# Shaping an antibody against a Planococcaceae DNA-binding protein

An arginine on one of the target's helices meets both chains of the starting antibody, with acidic and aromatic side chains gathered around it. The target is a DNA-binding protein from Planococcaceae, possibly a single domain of it, and the binder is an antibody Fv. All structures and outcomes here are computed, and no affinity has been measured.

Target sequence: MKDNHTSTPLPPGVSKPAVRALHHHGIFTLEELATKSFKEVQAYHGIGPKVLRILEEALKVNGLSFLTD

Starting design: VH: EVQLVESGGALVQPGRSLRLSCAASGFTFSRIYMHWVRQAPGKGLEWVSGIDGGGDIKGYADSVKGRFTISRDNAKNSLYLQVNSLRAEDTALYYCVKEPSDSDDSDNPDADLEYWGQGTLVTVSS VL: DIVMTQFPLSLPVTPGEPASISCRSSQSLLQSDGLNLLDWYLQKPGQSPQLLIYLVSNRASGVPDRFSGSGSGTDFTLKISRVEAEDVGVYYCMQWSNLETFGQGTRLEIK

Here is the predicted structure of the unmutated complex.
Amino acid sequence: MKDNHTSTPLPPGVSKPAVRALHHHGIFTLEELATKSFKEVQAYHGIGPKVLRILEEALKVNGLSFLTD
Amino acid sequence: EVQLVESGGALVQPGRSLRLSCAASGFTFSRIYMHWVRQAPGKGLEWVSGIDGGGDIKGYADSVKGRFTISRDNAKNSLYLQVNSLRAEDTALYYCVKEPSDSDDSDNPDADLEYWGQGTLVTVSS
Amino acid sequence: DIVMTQFPLSLPVTPGEPASISCRSSQSLLQSDGLNLLDWYLQKPGQSPQLLIYLVSNRASGVPDRFSGSGSGTDFTLKISRVEAEDVGVYYCMQWSNLETFGQGTRLEIK
């Protein structure tokens, strides 16, 4: 059985502390990121305003968005 | 403008304890992952311990686990390393290290860079 | 846990010549997001270490483009296309996939 799962890597430009924060919360793909709300991710230690813009744009370009509350 | 100033290093006998401190300024300390890295005289770098911005996630190298305790006081912008049961192999210059940050702060763009302090020397000798 | 092994440990070079430093990890540093959690540091004589390359191939601010990094999984390489006198020092690779671990260092010297 081959795994036919579509997953989109995190975009370039994600900083070291942001990678550490996302991995701590089990986030390795844009699809996994999209299971979280903007406010939730904003609260992670290591996630600042610059990387949030990068992540939000990457989601948008791939037809995804943060989970709406 | 970022400053990391280590203190508390001393010459001590084996089995004693010290508390190392790092006073931080020039960035938002409470959101930054911090580390202690040591370097024995004439030797390479050894990561010792790390702590996240909230103080919830801590890590230790096997060589110090159970003897060293990392902590932080975000109200005082200070990082600490309690070093207990000191051994000769703990002799080293102990650096305080700030990870890069993502502040988007145009007033101090250097605040987003990785910084190393000058270190505080611990010498363990009988 | 993860052991980082550098080769060579001593690297005498003639100014203007290329240099290459290898780093091997005991476990893959490749994450499921496609990133390899591997950085390079330079410690010049009498100075604190400074970040040189992060995430395999990204030069830190102010690092000249004669420095480049490559590799994936367990094998990584730092290259200097043309060594200059100010490049003297000890180069460390560092993994941060599980805790953090430095390699033993490679001392680059002008011969």

Numbering is sequential along each chain. That arginine, target R20, forms salt bridges with heavy E99 and light E100, while nearby target K16 pairs with light D39. Each candidate is made from the running best and compared with it.

## 1. Heavy I57→R / light S32→F

Heavy I57 rests against target H24, and light S32 grazes target F28. What do larger side chains do here?

Result: Predicted affinity is about the same, so the starting design stays. The arginine meets H24 and the phenylalanine lies against F28, but added bulk apparently offers little.

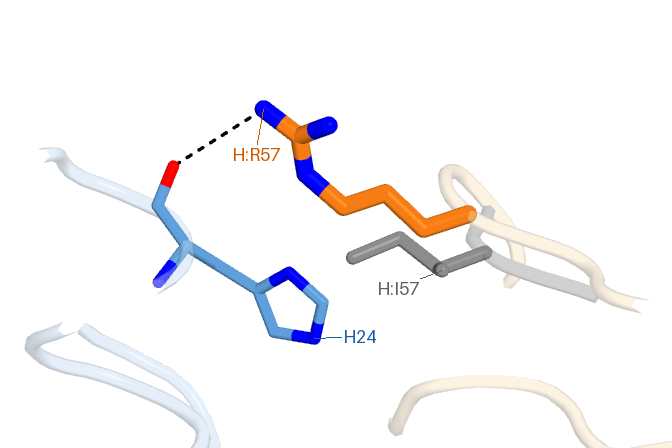
Heavy I57→R beside target H24, with the old side chain gray, the new one orange and the target blue. Only one of the repeated predictions is pictured each time, with dashes for its possible hydrogen bonds; only those that persist from model to model count as bonds in the text.

## 2. Heavy Y33→Q / heavy H35→Y

Heavy Y33 leans on target R20, which heavy H35 only brushes. What if the tyrosine changes position?

Result: The pair is computed to be neutral and is not kept. Heavy Q33 still touches R20 and heavy Y35 hydrogen-bonds to it, while light L37 loses target H23. Gains and losses may cancel.

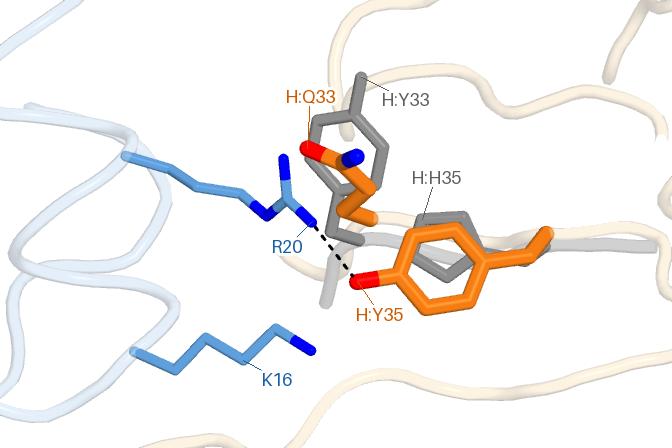
Heavy Y33→Q / heavy H35→Y with target K16 and R20.

## 3. Heavy I57→Q / light D33→H

Heavy I57 contacts target H24; light D33 hydrogen-bonds to target H23 and touches F28. How do glutamine and histidine compare?

Result: This candidate is predicted to bind more weakly and is dropped. Its placement is too uncertain to read contacts from. Since heavy position 57 accepted arginine, crowding by the new histidine is the likelier cause, though unproven.

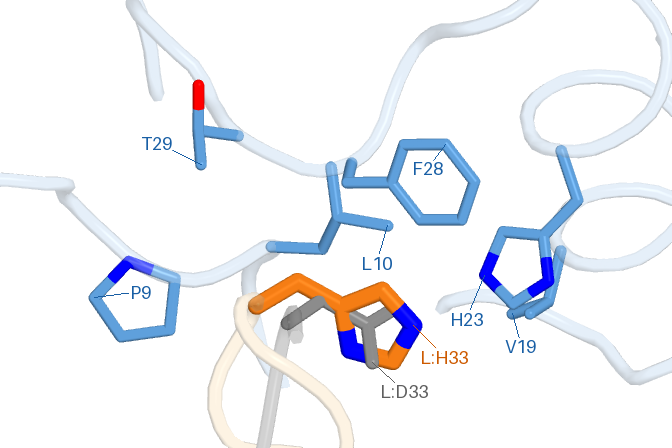
Light D33→H near target L10, H23 and F28.

## 4. Light W96→Y

Light W96 spans target K16, V19 and R20. Can another aromatic residue do the job?

Result: Predicted affinity is lower, and tryptophan stays. No reliable pose emerges, but tyrosine's smaller ring probably covers less of the valine and the hydrocarbon stems of the basic residues.

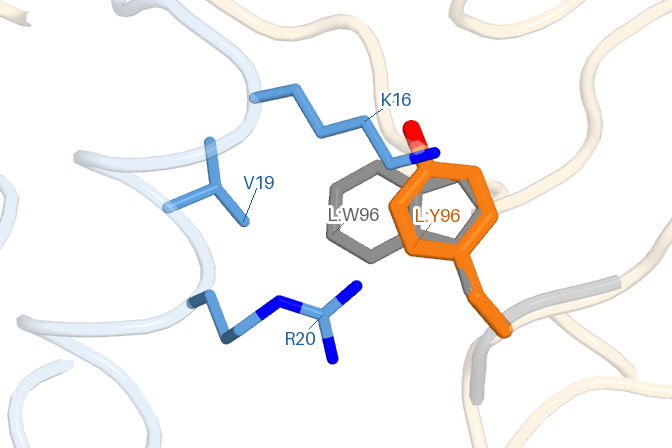
Light W96→Y, laid onto the earlier pose, with target K16, V19 and R20.

## 5. Light S32→A / light L35→Y

Light S32 skims target F28, and light L35 touches target V19. What follows from trimming one and enlarging the other?

Result: The pair is computed to be favorable and becomes the running best. Light Y35 reaches target L10, V14 and V19 and hydrogen-bonds to the backbone of P11 and V14. Light D33 also gains a backbone hydrogen bond with target L10. Alanine hardly meets F28, so the likely contributor is tyrosine, whose ring and hydroxyl suit a hydrophobic loop with exposed backbone.

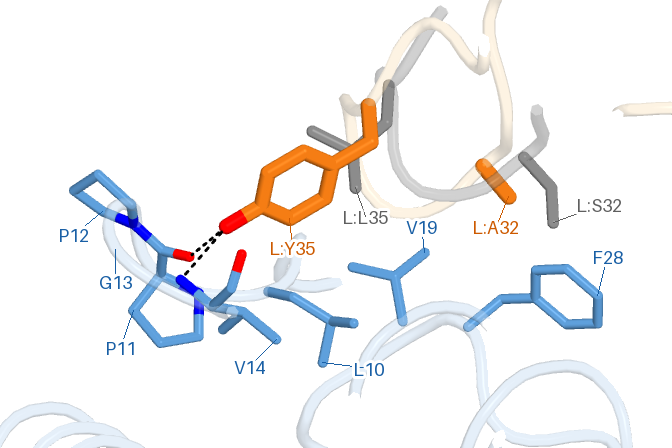
Light S32→A / light L35→Y with target L10, P11, V14, V19 and F28.

## 6. Light Y35→H / light Y54→E

Light Y35 fits against the target's L10–V14 loop and V19, while framework residue light Y54 touches target K16. Do more polar residues suit these places?

Result: Predicted affinity is lower, so both tyrosines remain. Histidine keeps target L10 and the P11 hydrogen bond but loses V14 and V19; glutamate bonds to the backbone of K16. The smaller ring may fill the site less well, although either mutation could be responsible.

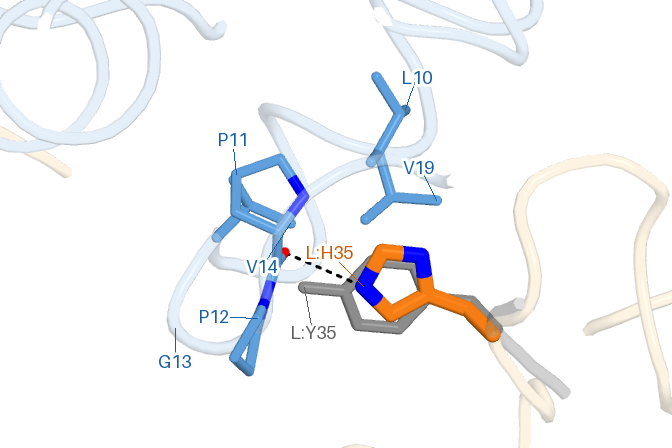
Light Y35→H with target L10, P11, V14 and V19.

## 7. Light Y35→G / light W96→L

Light Y35 and W96 both touch target V19, one extending toward L10, the other toward K16 and R20. How much do their rings matter?

Result: The candidate is predicted to bind far more weakly and is discarded. There is no trustworthy pose. Lost hydrophobic coverage is a plausible reason, but the two contributions cannot be separated.

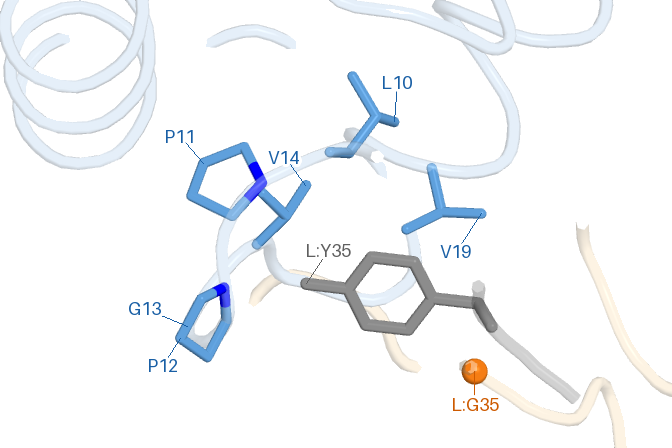
Light Y35→G, laid onto the earlier pose, with target L10, P11, V14 and V19.

## 8. Light D33→S

Light D33 sits among target L10, H23 and F28, hydrogen-bonding to H23 and, backbone to backbone, to L10 and F28. What does a small neutral residue change?

Result: Predicted affinity is higher, making this the running best. Serine keeps those contacts, and light Y35 loses its hydrogen bond to target V14, so contacts do not explain the gain. Perhaps a hydroxyl costs less to bury here than a charged carboxylate.

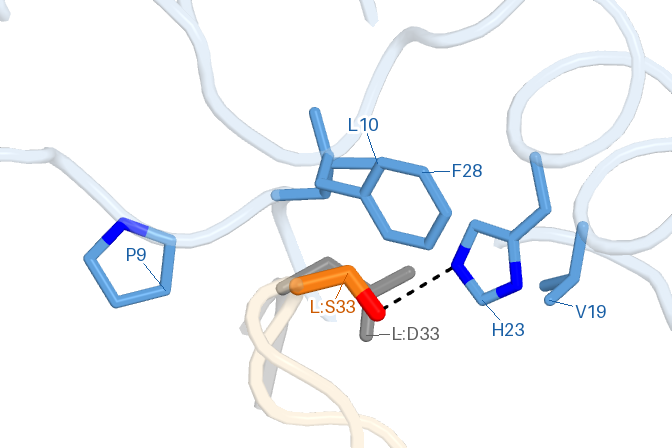
Light D33→S among target L10, H23 and F28.

## 9. Heavy L113→E / light S97→V

Both residues lie in CDR3 loops without lasting target contact. Can they act from a distance?

Result: Predicted affinity is essentially unchanged, and neither mutation is kept. The replacements also stay clear of the target.

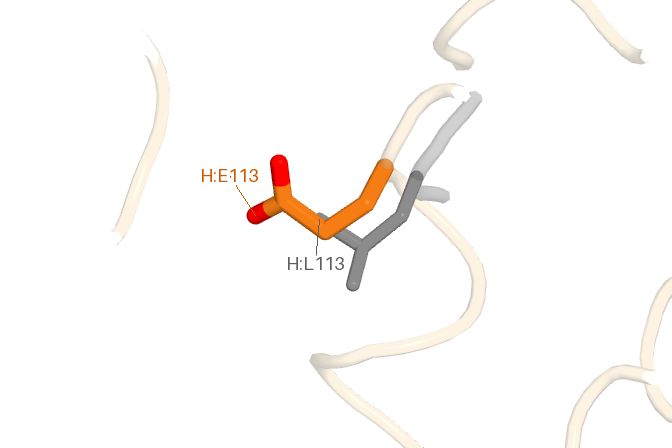
Heavy L113→E, with no target residue close enough to draw.

## 10. Heavy D52→N / light A32→R

Heavy D52 has no stable target contact, and light A32 now touches target F28. What comes of shifting the charge at both?

Result: This candidate is predicted to bind more tightly and becomes the running best. Light R32 lies along F28 and forms a salt bridge with target E32, a pairing that serine, alanine and phenylalanine cannot offer. That probably helps, although heavy N52, still out of contact, may contribute.

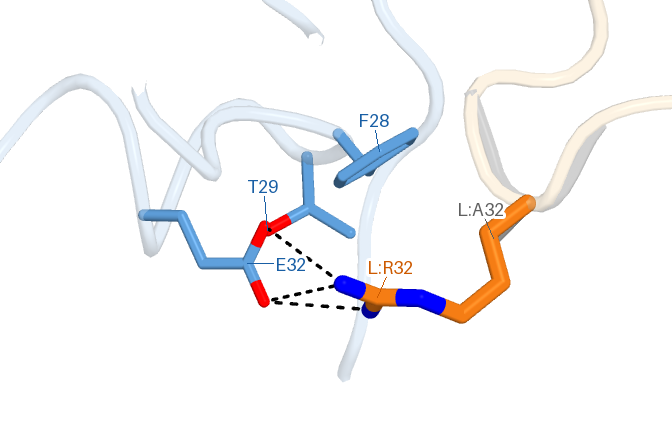
Light A32→R with target F28, T29 and E32.

## 11. Light S33→P

Light S33 nestles among target L10, H23 and F28, bonding to H23 and the L10 backbone. What happens if the loop is stiffened here?

Result: The mutation is computed to be strongly unfavorable, so serine stays. Proline loses those contacts and touches target T29 instead; across the interface, heavy R31 loses its bond to target I47. With no backbone NH or hydroxyl and a constrained backbone, proline likely disturbs the fit.

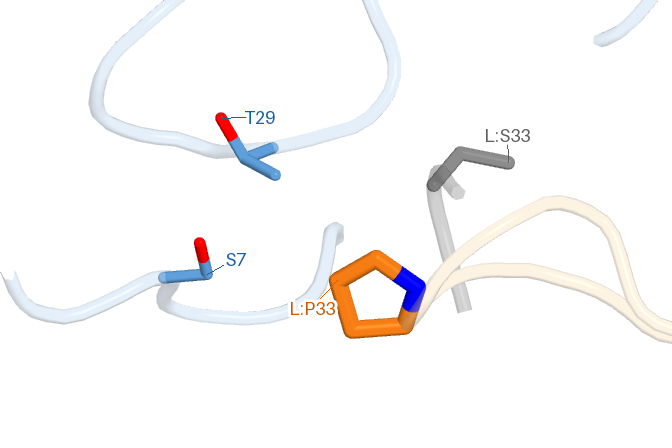
Light S33→P near target S7 and T29, with the old binder laid onto the new pose.

## 12. Heavy I32→Q / heavy D105→Y

Neither residue consistently touches the target. Can their replacements reach it?

Result: Predicted affinity holds level, and the running best stands. Heavy Y105 reaches target P49, but heavy R31 and D102 lose hydrogen bonds to the backbone of target I47 and V51, respectively, perhaps offsetting it.

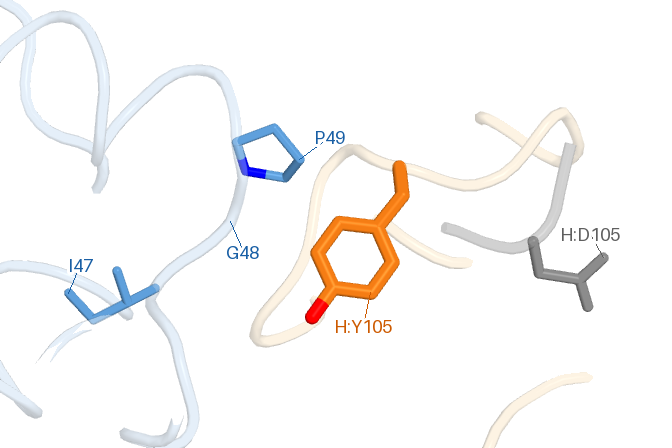
Heavy D105→Y near target I47, G48 and P49, with the old binder laid onto the new pose.

## 13. Heavy Y33→F / heavy I57→E

Heavy Y33 lies against target R20, and heavy I57 against target H24. What if one loses its hydroxyl and the other becomes acidic?

Result: The candidate is predicted to bind about as tightly and is set aside. Phenylalanine keeps the R20 contact, and glutamate hydrogen-bonds to H24. Both positions appear permissive.

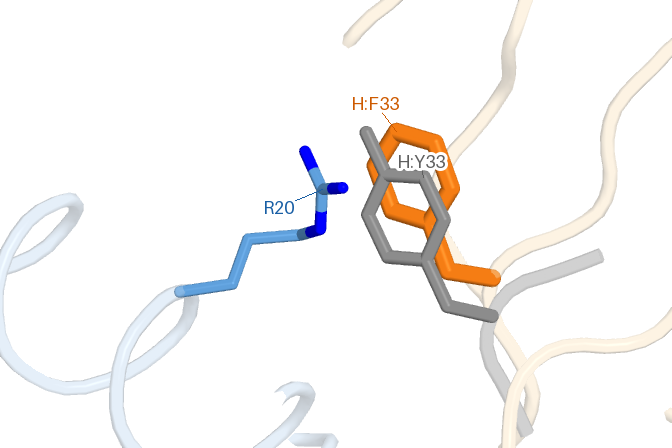
Heavy Y33→F beside target R20.

## 14. Heavy D102→Y / light Y54→P

Heavy D102 contacts target G48 through V51 and hydrogen-bonds to the backbone of K50 and V51; light Y54 just grazes target V14. Do these contacts matter?

Result: The pair is computed to be neutral and is not adopted. Tyrosine trades the hydrogen bonds for contact with target G46 and G48, and proline makes no lasting contact. Aspartate suits the start of a helix, but a ring may compensate for its loss.

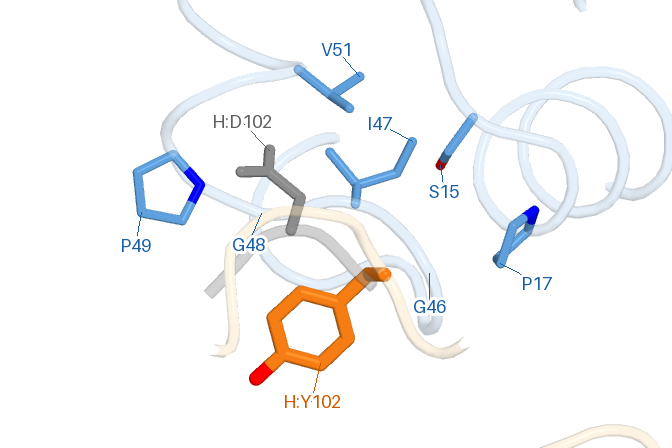
Heavy D102→Y near target G46, G48, P49 and V51.

## 15. Heavy K58→L

Heavy K58 makes no sustained target contact. Is its charge felt by this largely basic site?

Result: Predicted affinity hardly moves, and lysine stays. Leucine makes no contact either, suggesting the position is too remote to matter.

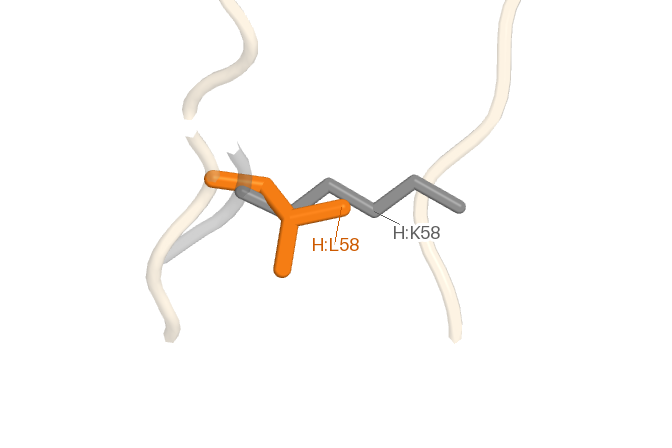
Heavy K58→L, with no target residue within drawing range.

## 16. Heavy Y33→E

Heavy Y33 presses against target R20. How does an opposite charge compare with a ring?

Result: Predicted affinity is similar, so tyrosine remains. Glutamate forms a salt bridge with R20, but that arginine already has acidic partners, and another may barely repay the cost of shedding water.

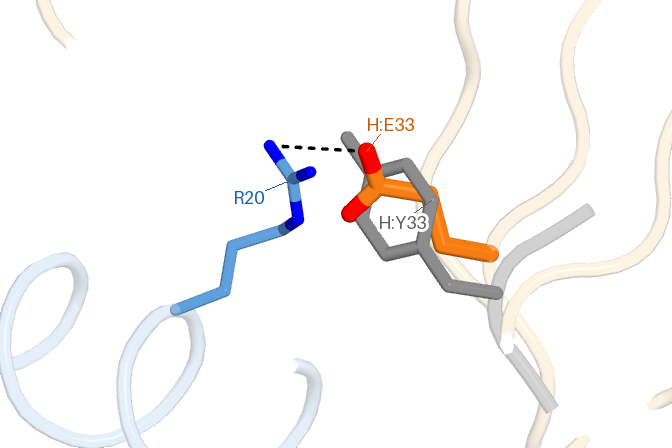
Heavy Y33→E beside target R20.

## 17. Heavy E99→Y / heavy D104→M

Heavy E99 forms salt bridges with target K16 and R20, and heavy D104 touches target P49. What do uncharged residues do instead?

Result: The pair is computed to be neutral and is not carried forward. Tyrosine covers target K16, P17 and R20 and hydrogen-bonds to R20, while methionine meets target K50. Packing may make up for the lost salt bridges.

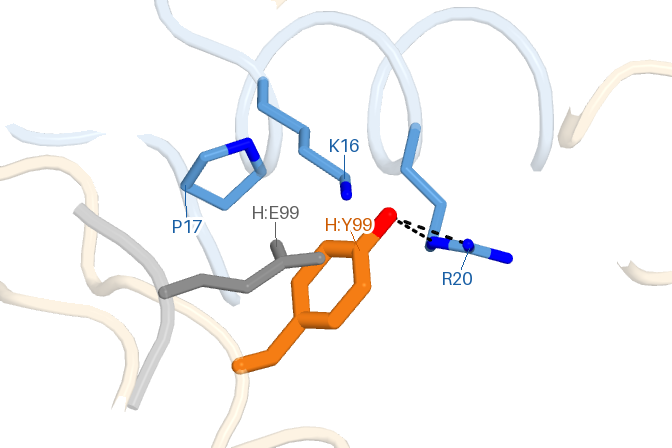
Heavy E99→Y with target K16, P17 and R20.

## What this target wants

The overall best is candidate 10, carrying heavy D52→N / light S32→R / light D33→S / light L35→Y. Its modelled interface is confident, and it is predicted to bind far more tightly than the start.

Final design: VH: EVQLVESGGALVQPGRSLRLSCAASGFTFSRIYMHWVRQAPGKGLEWVSGINGGGDIKGYADSVKGRFTISRDNAKNSLYLQVNSLRAEDTALYYCVKEPSDSDDSDNPDADLEYWGQGTLVTVSS VL: DIVMTQFPLSLPVTPGEPASISCRSSQSLLQRSGYNLLDWYLQKPGQSPQLLIYLVSNRASGVPDRFSGSGSGTDFTLKISRVEAEDVGVYYCMQWSNLETFGQGTRLEIK

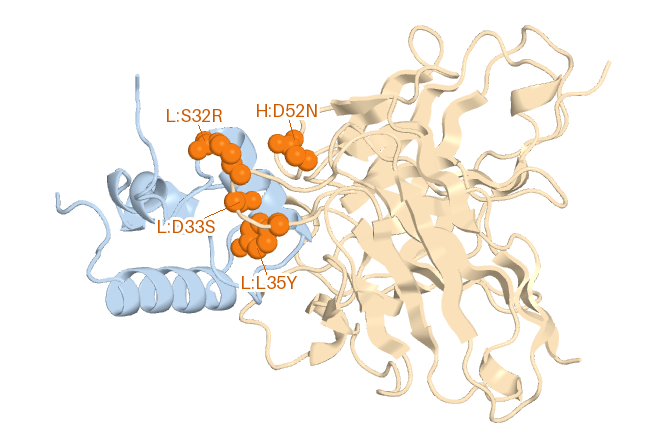
The final complex, with the target pale blue, the binder pale orange and side chains that differ from the start as orange spheres.

The predictions favor tryptophan at light 96, across target K16, V19 and R20, and tyrosine at light 35, against target L10, P11 and V19. They favor a small, neutral hydrogen-bonding residue at light 33, beside target H23, and probably arginine at light 32, reaching past target F28 to E32.

Acidic light D39 and E100 pair with target K16 and R20, and heavy R31 bonds to target backbone, though none of these was varied. Heavy 33, 57, 99 and 102 accept different chemistry with little predicted change.

The predictions argue against shrinking the aromatic residues at light 35 and 96, and against proline, and possibly histidine, at light 33. An extra salt bridge to target R20 brings no predicted gain.